How can a small protein cover a surface where nonpolar side chains, charged groups and exposed backbone lie side by side? Burying hydrocarbon is generally favorable, but a polar group that loses its water needs a new partner. The UPF0102 protein DCO72_05935, from Oscillospiraceae, poses this problem across a helix and its neighboring strands and loops.

The target sequence is: MTKHEKGALGEIAVAYYLEALGYEILCRNFRIRGGEIDIIAIKGETLCFVEVKTRRLGTAVSGVEAVDRRKQFLIIRASYAYCEKYQIIEENWYFRYDIAEVTTWNDRIIDIDYLENAFDESGFHDDSQKFF

Our starting minibinder has 65 residues, forming an N-terminal loop and three helices: MRKERIRSVSVIEILYEFLSLENGDSGPVLEQIIDFFERLLENGDLSPETRSRITEIIRELKELL

Backbone model:
């Protein structure tokens, strides 16, 4: 499998993992210019925007450290674009930004480490003030 | 009525889209996902509800083999 195909398999595995945890999947690979969200899911009153990082066992960095501040900003911006496109009223939902770390070995998925609330909007004060 | 309805997608439909774009045998892909979830069932930290959902996911995937 190509690197791109292995990433997509990881995303599908995370989608099933979320389903096992009681989530409903709304979208995979939501894209805007300059931004992308791998999985969008919902559980209860929480709208979750999930970044999936697939890595081989023993490679250097954790998924949290692999999503820098610029990537976080682009994901947050894409989440608001998603809500606008599908006419979702942001005030009705709790937003959560999660990271799923998929670990592989010998082309097999051996672990998913799911990090709820991996980042939030607090570091992006201009966006917060703009909505109030 | 507190919130608008948000339309979900079936994960099985997402899987079919992925498999349709691949020119390979779907069996190895399904087996990877099944194997991972079978290993999760051996985890003592899962709630009964999660165990039930994983069992159903495995059953559905095995029907596609």
């Amino acid at each position: 499998m190509t690197k791109h195909e292995k990433g997509a398999l990881g995303e599908i595995a995370v989608a099933y993992y979320l389903e096992a945890l009681g989530y409903e999947i709304l979208c995979r690979n939501f894209r805007i210019r300059g931004g992308e969200i791998d999985i969008i899911a919902i559980k209860g009153e929480t709208l979750c925007f999930v970044e999936v990082k697939t890595r081989r066992l023993g490679t250097a960095v954790s998924g949290v450290e692999a999503v820098d501040r610029r990537k976080q900003f682009l994901i947050i911006r894409a989440s608001y674009a998603y809500c606008e496109k599908y006419q979702i009223i942001e005030e009705n939902w709790y937003f959560r930004y999660d990271i799923a770390e998929v670990t592989t070995w010998n082309d097999r998925i051996i672990d998913i480490d799911y990090l709820e609330n991996a980042f939030d909007e607090s570091g992006f004060h201009d966006d917060s003030q703009k909505f109030f | 009525m507190r919130k608008e309805r948000i339309r979900s997608v079936s994960v099985i439909e997402i899987l079919y889209e992925f498999l349709s774009l691949e020119n390979g045998d779907s069996g190895p892909v399904l087996e990877q996902i099944i194997d991972f979830f079978e290993r999760l069932l051996e985890n003592g930290d899962l709630s009964p509800e999660t165990r039930s959902r994983i069992t159903e996911i495995i059953r559905e995937l095995k029907e596609l083999l």

All structures and outcomes here come from computation, and none from measurement. Each design adds mutations to the template, meaning the best binder so far. Mutations always refer to binder positions.

I14Y+L46Y is expected to enhance affinity over the starting design. In helix 1, Y14 keeps the packing against target R28 and adds a hydrogen bond to its backbone, while loop residue Y46 only grazes target Y17. Tyrosine's combination of ring and hydroxyl plausibly suits position 14, although neither mutation is tested alone. Both enter the template.

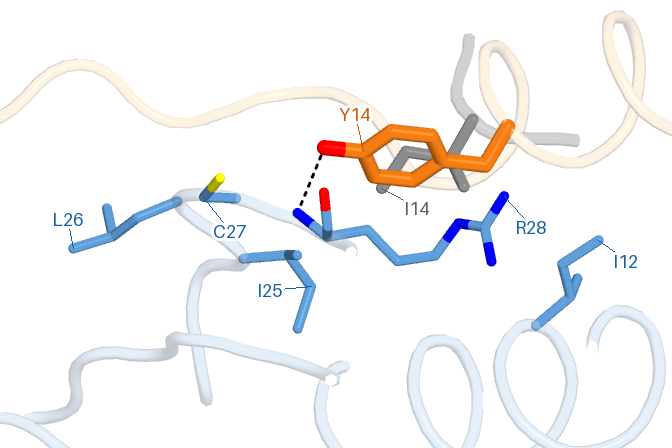
I14Y beside target I25, L26, C27 and R28, with the old side chain gray, the new one orange and target residues blue. The close-ups each come from a single predicted structure, whose polar contacts are dashed; the discussion ignores those that don't recur across predictions.

E4L+S8K+R53Q ranks far lower than the template. In the N-terminal loop, E4 hydrogen-bonds to target N92, W93 and the I89 backbone; leucine offers only packing, against target L26, I42, I88 and W93. K8 leans on target E24 and L26. In helix 3, Q53 loses arginine's hydrogen bond to the target A20 backbone. The added packing apparently cannot replace these polar links.

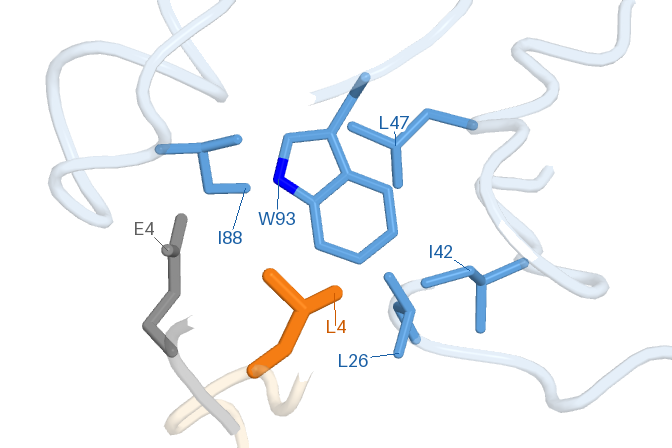
E4L near target L26, I42, I88 and W93, with the old binder overlaid on the new pose.

F36I+T50P+L61E is expected to reduce affinity sharply. This binder cannot be placed reliably, so we reason from the template, where F36 covers target strand residues I109 to I112 and L61 meets target Y16. Removing a ring, putting proline in helix 3 and introducing charge at a nonpolar contact could each contribute.

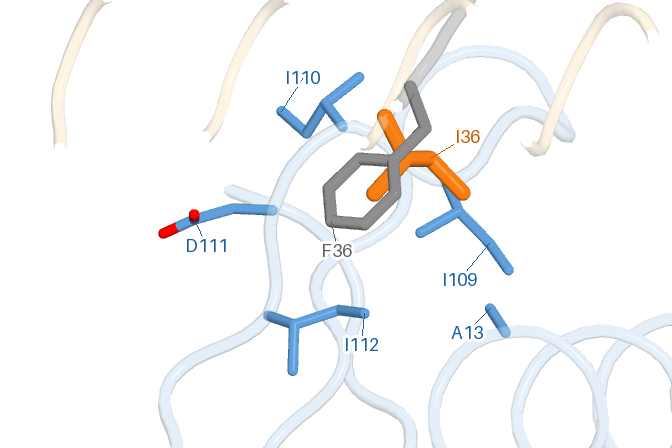
F36I with target A13 and I109 to I112.

With V9A+V11A+L40F, the design ranks lower. In helix 1, V11 sits among target A15, Y16, E19 and I25; alanine packs against only A15 and Y16, though its backbone bonds to E19. A9 settles against target I25 and L26, and F40 retains leucine's contact with target Y17. An underfilled space at position 11 is one possible cause.

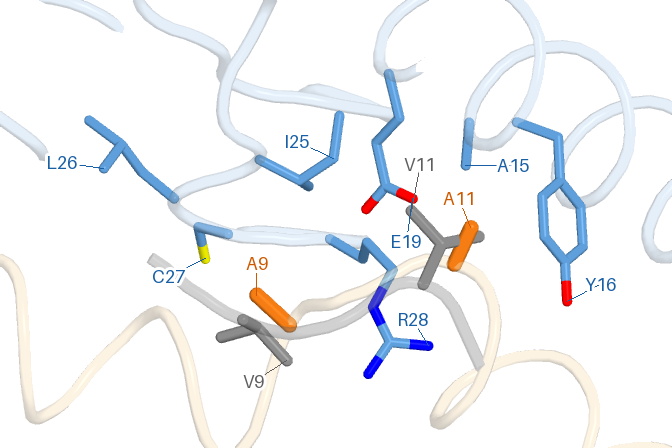
V11A and V9A near target A15, Y16, E19, I25 and L26.

I6R+F18Y also ranks lower. Loop residue I6 rests on target L26, I88 and W93, whereas arginine contacts target L26 and I42. In helix 1, Y18 gains a hydrogen bond to the target E5 backbone but leaves target L9. Both mutations bring polarity into largely nonpolar surroundings, which may be costly.

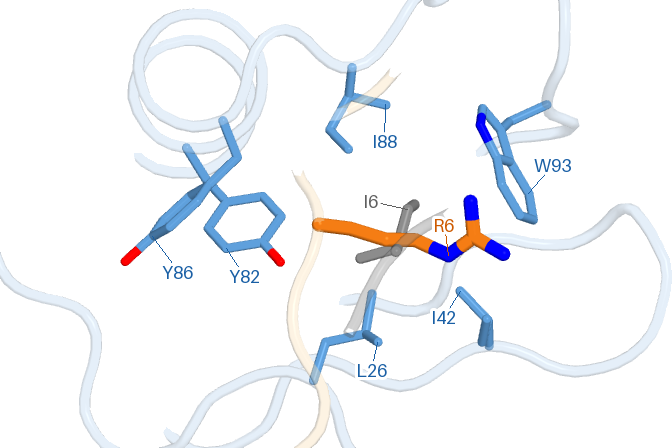
I6R with target L26, I42, I88 and W93.

A large reduction in affinity is expected from F18Y+E22Q+R53E. Y18 behaves as before, and Q22 removes a negative charge near target E5, seemingly a sensible change. E53, however, loses the contact with target G22 and the bond to the target A20 backbone. A carboxylate cannot donate a hydrogen bond to a carbonyl, which may explain part of the drop.

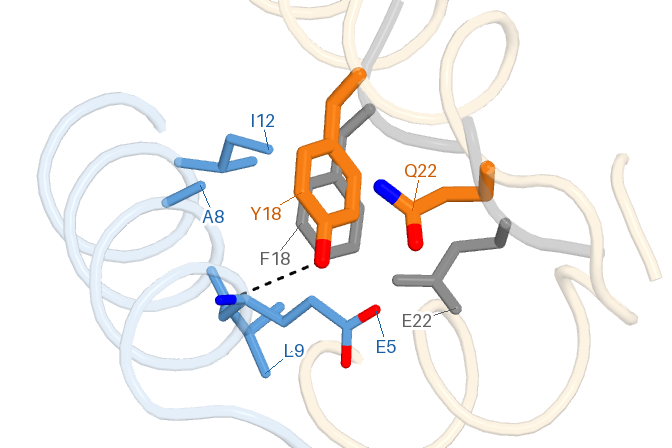
F18Y and E22Q beside target E5, A8, L9 and I12.

K3A+I6R+V9E is expected to reduce affinity. A3 gives up lysine's contacts with target E45, N92 and W93, and R6 again leaves target I88 and W93. E9 preserves the backbone pairing with target I25, so suspicion falls more on the other two mutations.

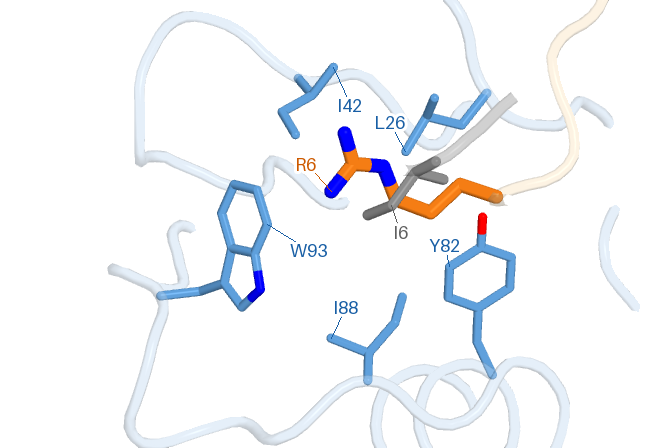
I6R near target L26, I42, Y82, I88 and W93.

I6L+Q32E+F36M+Y46Q ranks about level with the template, which stays unchanged. L6 keeps isoleucine's nonpolar partners and adds target I42. In helix 2, E32 forms a salt bridge with target K6, and M36 covers much of the strand that phenylalanine does. Q46 loses only a marginal contact. Other hydrophobic side chains thus seem tolerable at positions 6 and 36.

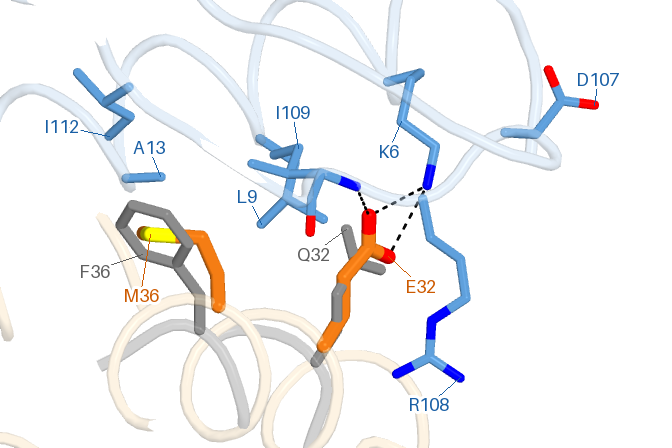
F36M and Q32E with target K6, D107, R108, I109 and I112.

E22Q+R53F ranks far lower. No reliable binding geometry emerges, but phenylalanine cannot reproduce the hydrogen bond from binder R53 to the target A20 backbone. That fits the earlier replacements of R53, although E22Q also recurs here and cannot be cleared.

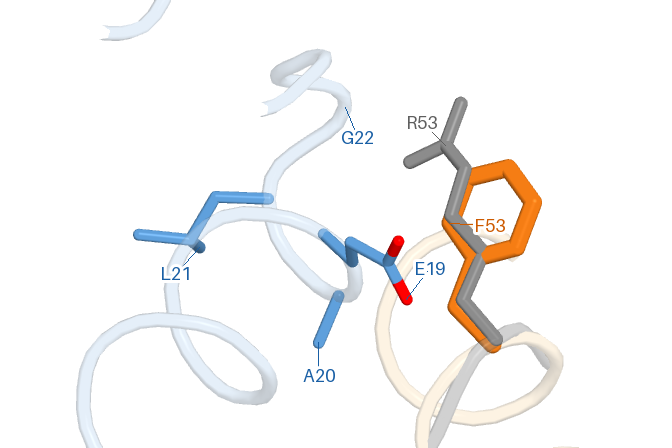
R53F beside target E19, A20, L21 and G22.

N23D+Q32L+I33L ranks higher and becomes the template. In helix 2, L32 trades glutamine's hydrogen bonds to the target backbone for packing against target L9, D107 and R108. L33 keeps target L9 and also reaches A13, while binder D35 gains a salt bridge with target R108. D23 makes no lasting contact, so a better fit of helix 2 is the likelier explanation.

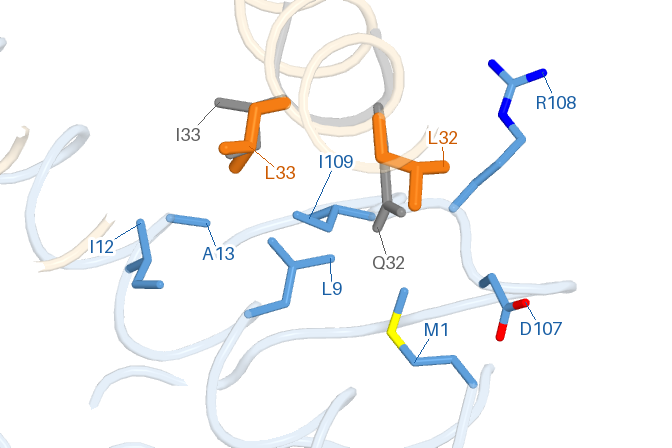
Q32L and I33L among target L9, A13, D107 and R108.

For E4K+V9A+I12V+L32A, affinity is expected to fall. K4 loses glutamate's hydrogen bonds to target I89, N92 and W93 and finds no stable substitute. A32 still touches target L9 but no longer reaches D107 or R108. A9 only brushes target I25, and position 12 remains peripheral. The losses at positions 4 and 32 are plausible causes.

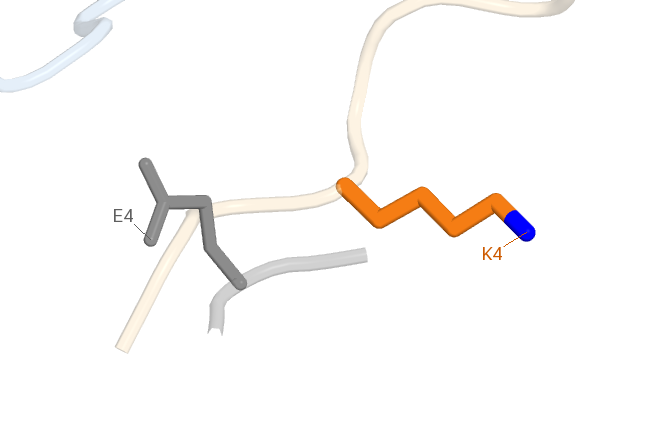
E4K, with the old binder overlaid on the new pose and no target residue close enough to draw.

R7I+V9A+E22Y+P28E is expected to enhance affinity, and all four mutations are carried forward. Y22 replaces a loop carboxylate near target E5 with a neutral ring that lies against target M1 and E5. I7 remains marginal, A9 keeps the backbone pairing with target I25, and E28 has no steady partner. Exchanging repulsion for packing probably helps, as may a new hydrogen bond from binder S8 to target E24.

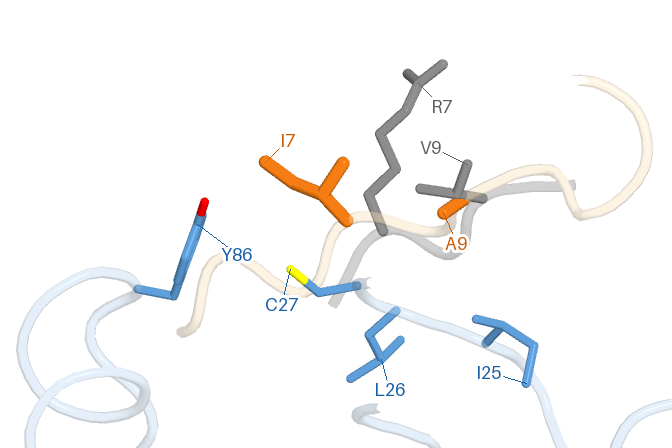
V9A and R7I near target I25, L26, C27 and Y86.

S8K+L15T+L32D+I57V leaves predicted affinity essentially unchanged and is not adopted. K8 and D32 form salt bridges with target E24 and R108, respectively, and T15 swaps packing against target I12 for a hydrogen bond to target Y16. Meanwhile, V57 loses target A20, and binder I6 leaves its nonpolar patch. Polar gains and packing losses may roughly cancel.

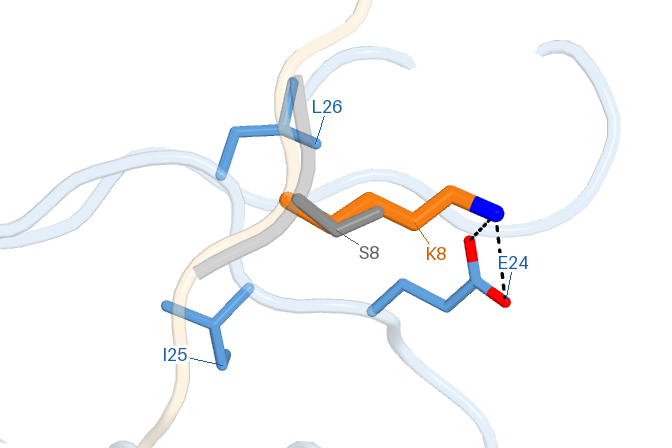
S8K beside target E24, I25 and L26.

The design carrying R2L+V11I+F37R+R39Q ranks far lower. Its placement is too uncertain to assign contacts. In the template, F37 of helix 2 lies against target Y16 and Y17, and R39 bonds to the backbone of target I109 and I110. Burying a charge at position 37, disturbing those bonds or crowding position 11 could each disrupt the interface.

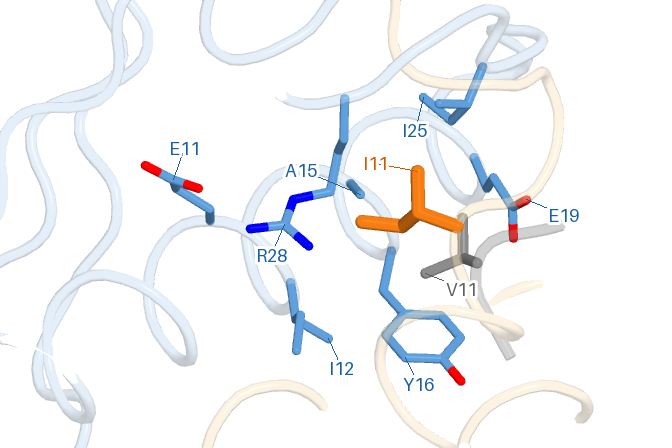
V11I, overlaid on the earlier design's pose, among target A15, Y16, E19 and I25.

Y22F+L33M is expected to reduce affinity greatly. F22 keeps target E5 but loses M1, while M33 keeps target L9 and exchanges A13 for I12 and Y16. Elsewhere, binder E4 loses its hydrogen bonds to target I89 and W93. A subtle shift of the binder is possible, but the local contacts do not readily explain so large an effect.

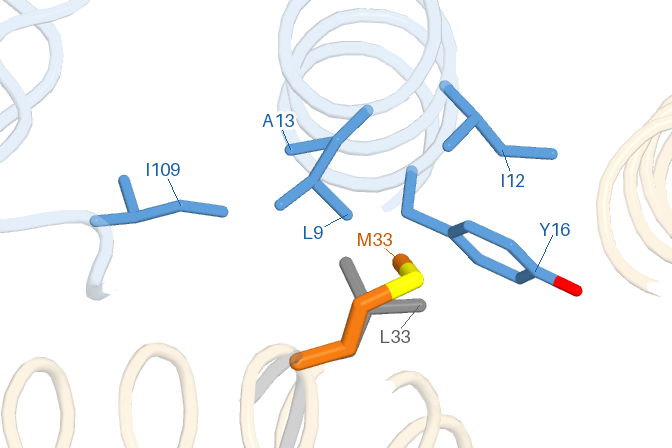
L33M with target L9, I12, A13 and Y16.

Y22E+R39K+Y46W ranks lower. E22 restores the like-charge pairing with target E5. K39 stays near the positive target R108 but lacks arginine's hydrogen bonds to the target I109 and I110 backbone. W46 gains packing against target L21, apparently too little to compensate.

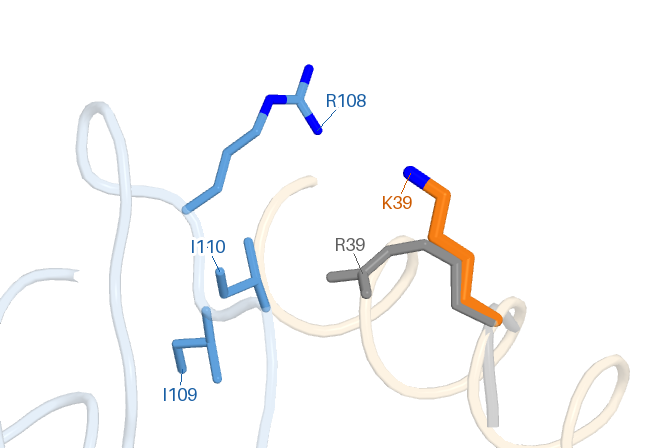
R39K beside target R108, I109 and I110.

The best design overall is therefore the template carrying R7I+V9A+I14Y+E22Y+N23D+P28E+Q32L+I33L+L46Y, which ranks far higher than the start and has a confidently predicted interface.

Its sequence is: MRKERIISASVIEYLYEFLSLYDGDSGEVLELLIDFFERLLENGDYSPETRSRITEIIRELKELL

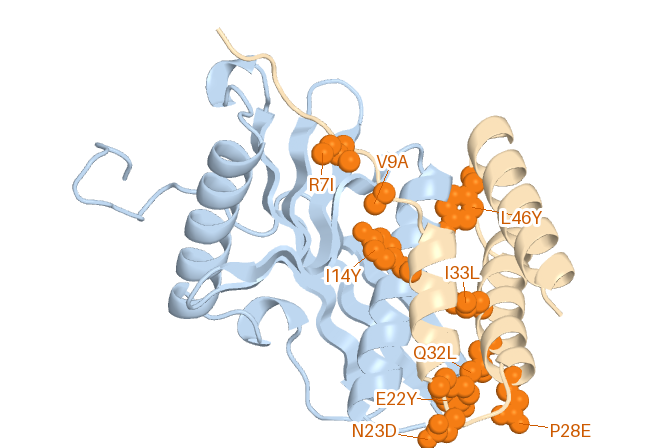
The final complex, with the target pale blue, the binder pale orange and side chains that differ from the start as orange spheres.

What does this target want? Because mutations come in groups, lessons about single positions remain inferences. The predictions favor a hydrophobic center over the target helix, supplied by binder V11, F18, L33, F37 and L61, with a sizable nonpolar residue at position 36 over the adjacent strand. Isoleucine or leucine suits position 6, while position 9 pairs through its backbone and can be small. Tyrosine is favored at positions 14 and 22, and position 32 accepts leucine or an acid that finds a basic partner.

Around this center, the predictions favor side chains that hydrogen-bond to the target backbone: glutamate at binder position 4 and arginine at 39 and 53. They argue against giving up those bonds, placing an acid beside target E5, or introducing charge at the nonpolar contacts of binder positions 6, 37 and 61.